# Side-chain requirements for a minibinder against a TNase-like domain

A methionine on one of the target's helices lies at the heart of this site, amid aliphatic side chains and bordered by loops and charged residues. The target is a TNase-like domain-containing protein from Alphaproteobacteria, and the binder is a helical protein of 64 residues. All structures and binding changes here are computed from predicted interfaces, not measured.

Target sequence: MQSRIEPTNKRNFFQKFLILLYFGFISINCVRANPITLEGLASAIDGDTIIINNYKIRLNGVSAPELSEEGGNEAKQAMQKILENKTIKCSLSGRKSYERYIGVCWIGAIDVGALIIMQGFARDCFRYSGGRYRALEPGPARYLPLPRYCLARTRRTN

Starting binder: MREELTKEEMKIAVEFFREWIKRYGNIEDGKEKMKRFLKLMGLPFDDEQLKKIAEEYEKLKKKQ

The binder's first two helices face the site, both reaching that methionine, M118. Each candidate is made from the current lead, initially the starting design, and compared with it. Mutated positions always belong to the binder, and the residues they contact belong to the target.

## The second helix

The first candidate changes L to I at position 40, where the leucine rests against R132 and L136. It ranks worse and is set aside. Isoleucine keeps both contacts and adds a backbone hydrogen bond to R132, so the contacts do not explain the result. Branching close to the backbone may suit this helical position less well.

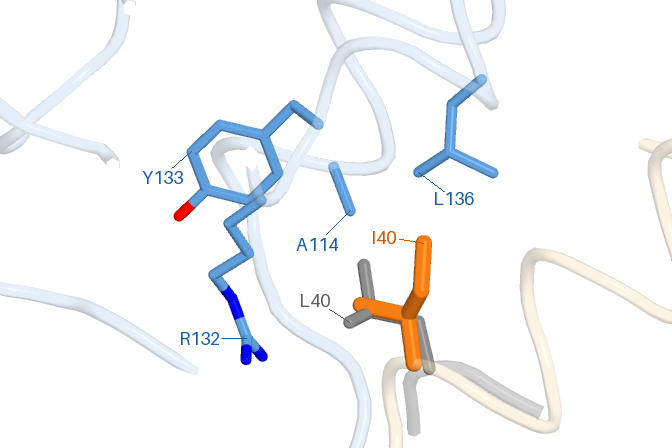
L to I at position 40 near A114, R132, Y133 and L136, with the old side chain gray, the new one orange and target residues blue. Each close-up shows one of several predicted models, with close polar atoms joined by dashes; the discussion ignores those that don't recur across predictions.

Next comes F to Q at position 37, whose ring lies among I110, A114, L115, M118 and L136. The predicted effect is strongly negative, and the variant has no reliable placement on the target. A polar amide is probably a poor substitute for a broad ring on this hydrophobic surface.

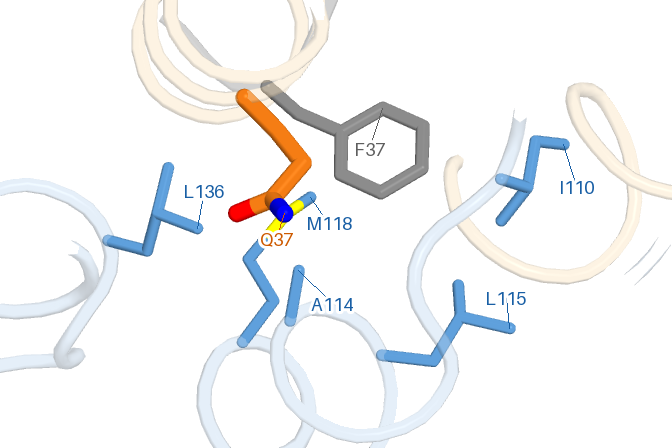
F to Q at position 37, laid onto the earlier design's pose, with I110, A114, L115, M118 and L136.

One helical turn along, M to S at position 41 replaces a side chain that meets I110 and D111. This is predicted to destabilize the complex. Serine only grazes A109, I110 and D111, while binder W20 loses M118 and binder K33 loses its hydrogen bonds to the target backbone. Methionine's reach may help seat both helices.

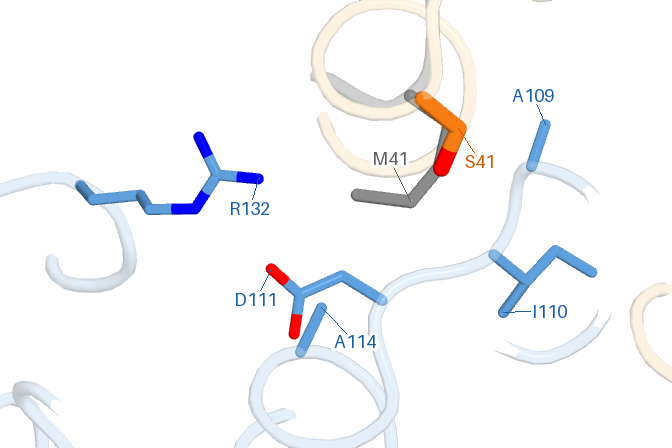
M to S at position 41, with A109, I110, D111, A114 and R132.

## The first helix and its surroundings

Four mutations arrive together: E to D at position 9, E to L at position 19, R to E at position 23 and L to Y at position 43. In the lead, E9 hydrogen-bonds to the A109 backbone and touches I110, and E19 forms a salt bridge with K81. R23 bonds to the Q119 backbone and lies against F121, and L43 meets A109. The set is computed to be highly unfavorable. No dependable binding arrangement emerges, possibly because several polar contacts are disturbed at once.

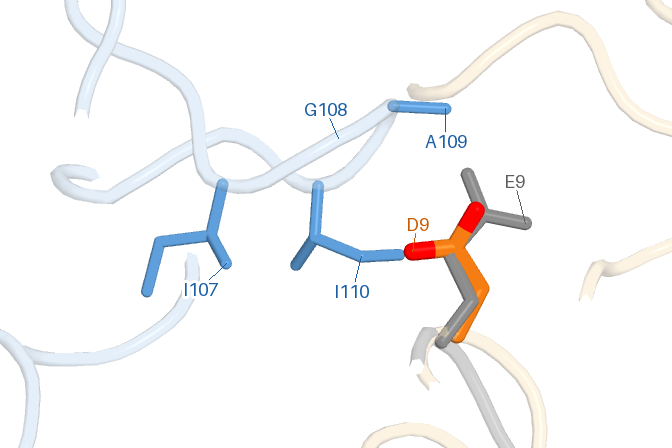
E to D at position 9, with I107, G108, A109 and I110.

The mutation F to S at position 16 removes a ring that presses on M118 and Q119. It ranks better and becomes the current lead. Serine only brushes L115, M118 and Q119, and binder M41 now reaches A114, although the E19 salt bridge and a hydrogen bond from binder Y24 to Q119 disappear. A smaller side chain may let the helices settle more comfortably.

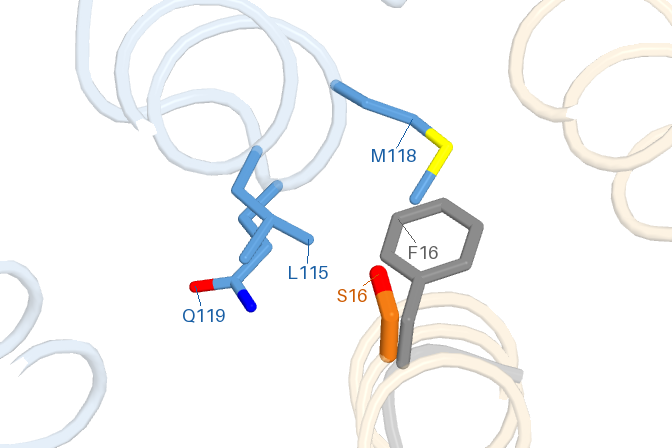
F to S at position 16, with L115, M118 and Q119.

## Where the two helices meet the target

With S16 in place, a candidate combines R to A at position 18, R to L at position 23, M to K at position 34 and L to F at position 40. R18 has no persistent partner, R23 engages Q119 and F121, M34 touches M118, and L40 meets R132, Y133 and L136. The combination is predicted to be severely deleterious, leaving the binder's placement uncertain. A charge beside M118 or extra bulk at position 40 could contribute.

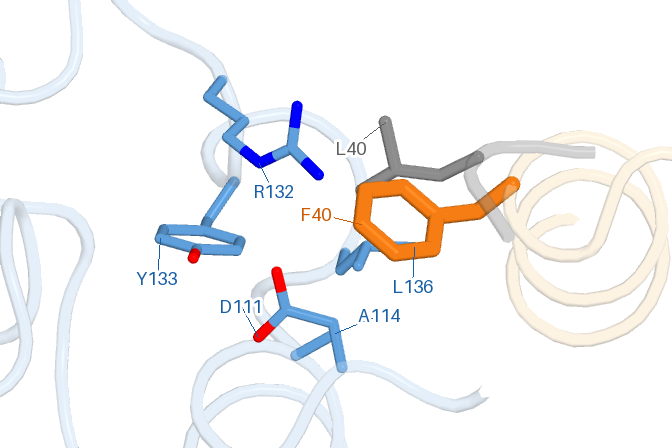
L to F at position 40, with D111, A114, R132, Y133 and L136.

Taken alone, L to F at position 40 replaces that same leucine beside R132, Y133 and L136. It ranks far worse. The ring keeps these partners and adds D111 and A114, but binder K33 loses L136 and binder R36 loses its hydrogen bond to A135. The added bulk seems to displace the helix, which may partly explain the preceding result.

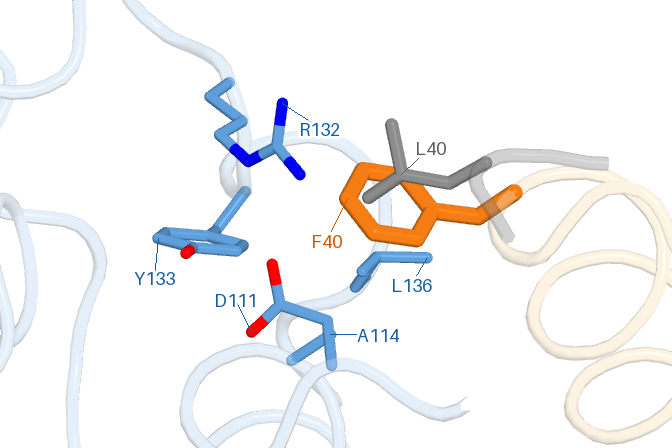
The single mutation L to F at position 40, with D111, A114, R132, Y133 and L136.

Another set comprises R to F at position 2, I to Q at position 12, S to Y at position 16 and Y to R at position 24. R2 skims A109, and S16 sits lightly by M118. I12 nestles among K86, I107, I110 and L115, while Y24 covers P138 and P140. The predicted effect is strongly negative, with no credible docking. Polar groups in nonpolar surroundings and renewed bulk at position 16 are both plausible causes.

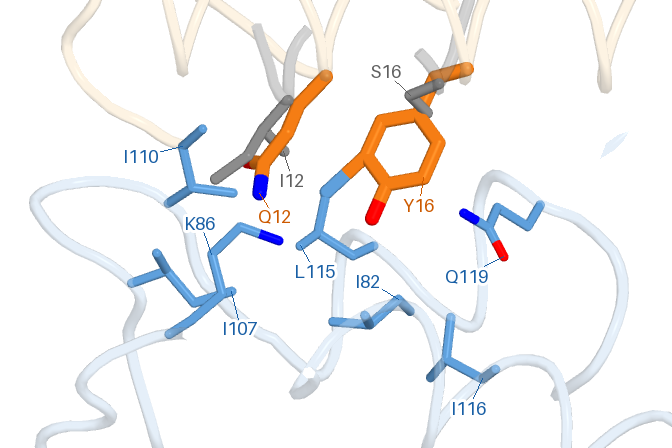
I to Q at position 12 and S to Y at position 16, with I82, K86, I107, I110, L115, I116 and Q119.

The following candidate carries R to H at position 2, E to S at position 8, E to L at position 9 and S to I at position 16. Here E8 leans on I107 and E9 bonds to the A109 backbone, while R2 and S16 make only glancing contacts. Together, the mutations are predicted to destabilize the complex greatly. H2 and S8 find no steady partner, and L9 keeps I110 without the hydrogen bond. I16 meets L115 and M118, but binder I12 loses K86, I107 and L115. The start of the first helix appears to loosen, even as the E19 salt bridge and Y24 hydrogen bond return.

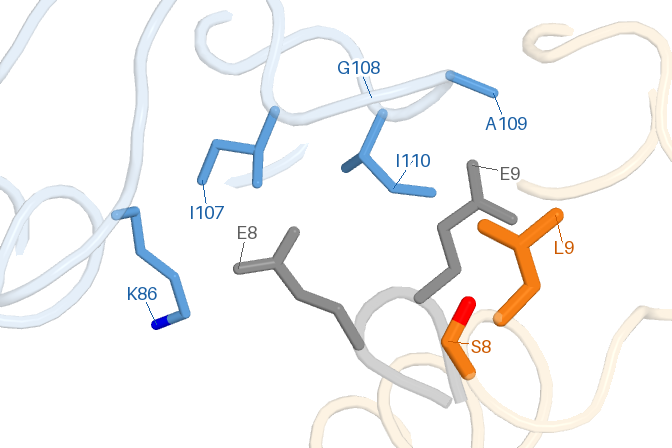
E to L at position 9 and E to S at position 8, with K86, I107, G108, A109 and I110.

By itself, S to R at position 16 lengthens a side chain that scarcely reaches L115, M118 and Q119. This is computed to be unfavorable. Arginine packs against all of them, yet binder I12 loses K86, W20 loses P138 and R23 loses F121. As with phenylalanine, a large residue here seems to cost more than it contributes.

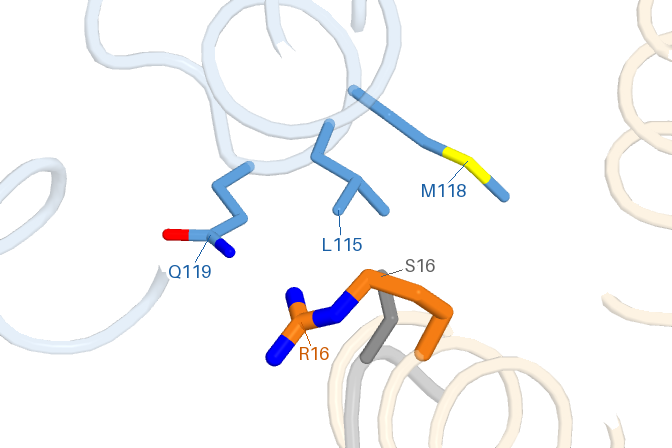
S to R at position 16, with L115, M118 and Q119.

## The rim of the site

The next candidate joins R to M at position 2, E to D at position 9, Y to L at position 24 and K to H at position 33. In the lead, R2 and E9 lie by A109 and Y24 covers the prolines. K33 touches L136 and bonds to the backbone of A135 and E137. The variant ranks much worse. D9 keeps I110 and L24 keeps the prolines, but M2 has no stable partner, H33 makes only faint contacts, and binder E8 leaves I107. The hydrogen bonds lost at positions 9 and 33 may matter, though neither loss is isolated.

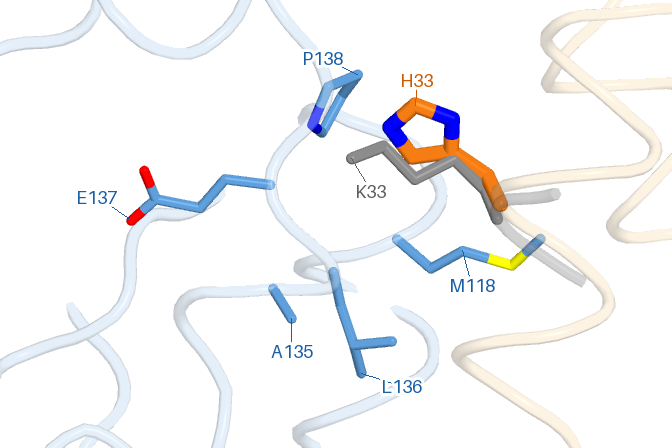
K to H at position 33, with M118, A135, L136, E137 and P138.

A further combination is E to I at position 8, E to Q at position 9, E to V at position 19 and Y to F at position 24. The glutamates respectively touch I107, engage A109 and I110, and graze F121, while the tyrosine lies on the prolines. The set is predicted to be neutral and is not kept. I8 meets K86, V19 meets Q119 and F121, F24 adds G120, and binder S16 bonds to Q119. Q9 retains I110 but loses the A109 bond, so gains and losses may cancel.

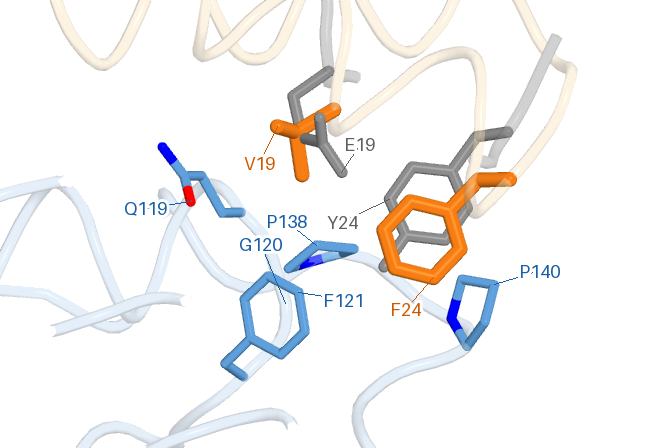
Y to F at position 24 and E to V at position 19, with Q119, G120, F121, P138 and P140.

## Along the hydrophobic patch and its margins

One candidate brings together R to I at position 2, S to Y at position 16, R to Q at position 23 and M to I at position 41. Beyond the light contacts of R2 and S16, these replace R23 at Q119 and F121, and M41 at I110, D111 and A114. The predicted effect is sharply negative, and no convincing complex is modelled. Tyrosine may again crowd position 16, but the other mutations could equally be responsible.

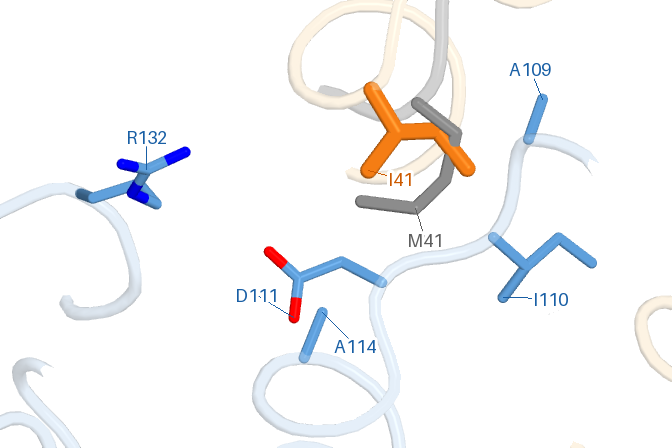
M to I at position 41, with A109, I110, D111, A114 and R132.

The mutation R to L at position 18 alters a residue with no lasting target contact. It is predicted to be deleterious. Leucine also finds no partner, and binder E19 regains its salt bridge with K81, so the interface offers no clear explanation.

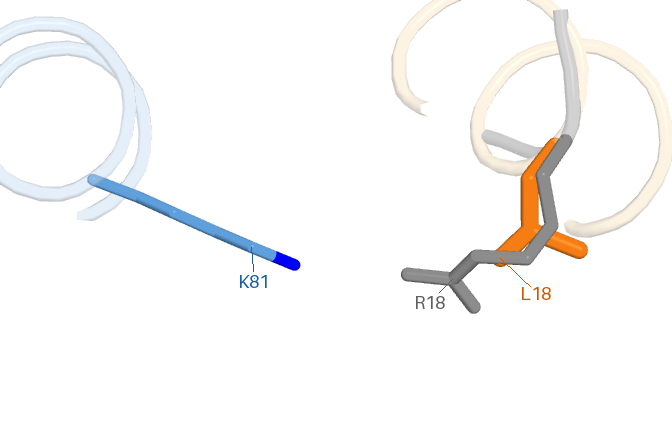
R to L at position 18, with K81.

With S to T at position 16, a methyl group is added where serine brushes L115, M118 and Q119. The candidate ranks about the same, and serine stays. Threonine packs against L115 and M118, while binder R36 loses its hold on A135. There appears to be room for this modest addition.

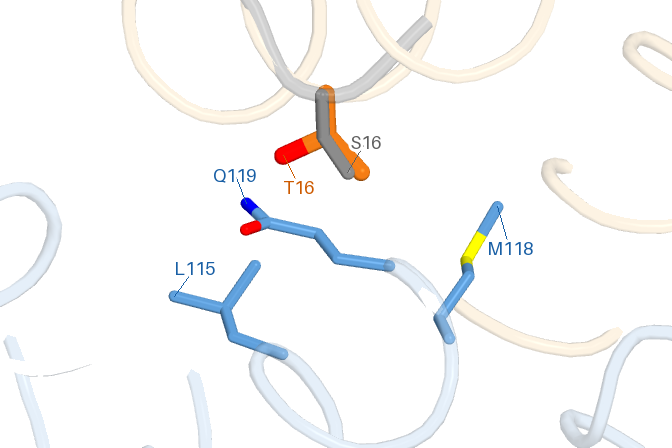
S to T at position 16, with L115, M118 and Q119.

Another candidate combines E to I at position 8, I to V at position 12, K to A at position 33 and L to I at position 50. E8 touches I107, I12 sits among K86, I107, I110 and L115, and K33 engages A135 through E137. L50, in the third helix, makes no steady contact. The set is predicted to be beneficial and becomes the current lead. I8 meets K86, V12 keeps all of isoleucine's partners, A33 merely grazes M118, and I50 remains without a partner. Elsewhere on the binder, E9 reaches G108, E15 forms a salt bridge with K86 and S16 bonds to Q119, while L40 loses R132. A better-seated first helix may outweigh the lost K33 bonds, but no single mutation can be credited.

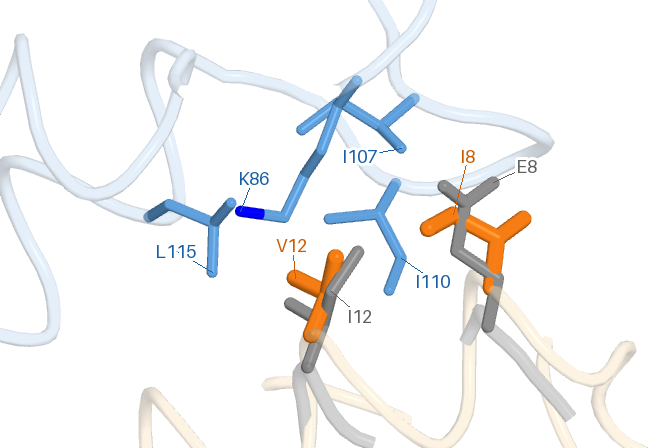
I to V at position 12 and E to I at position 8, with K86, I107, I110 and L115.

## What the predictions favor

That candidate is the best overall, carrying I8, V12, S16, A33 and I50. It ranks far better than the start, and its interface is predicted with confidence.

Final binder: MREELTKIEMKVAVESFREWIKRYGNIEDGKEAMKRFLKLMGLPFDDEQIKKIAEEYEKLKKKQ

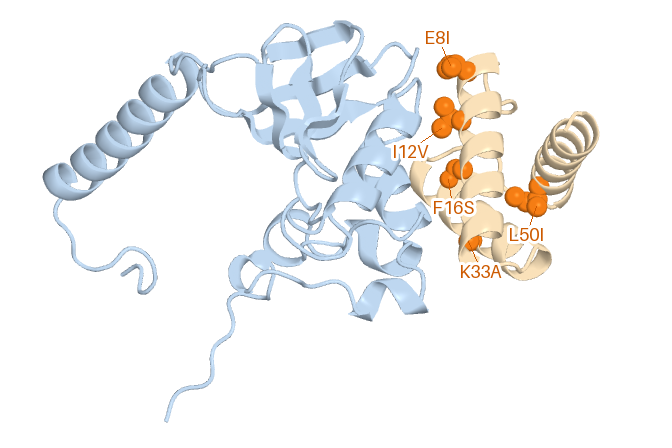
The final complex, with the target pale blue, the binder pale orange and side chains that differ from the start as orange spheres.

The predictions favor a well-fitted hydrophobic center over the target's I110, A114, L115, M118 and L136. On the binder, this means phenylalanine at position 37, methionine's reach at 41 and leucine at 40. Valine or isoleucine at 12 covers the I107 side, and W20 and M34 meet M118. Position 16 does best with a small residue, serine or threonine.

At the rim, the best design keeps E9, R23 and R36 bonded to the target backbone, pairs E15 with the target's K86, and lays Y24 over the prolines, although none of these is tested alone. The K33 hydrogen bonds and the salt bridges to the target's K81 appear dispensable.

The predictions argue against glutamine at position 37, serine at 41, isoleucine or phenylalanine at 40, large side chains at 16 and leucine at 18. Extra contact at one position is best avoided when it unseats the neighboring residues.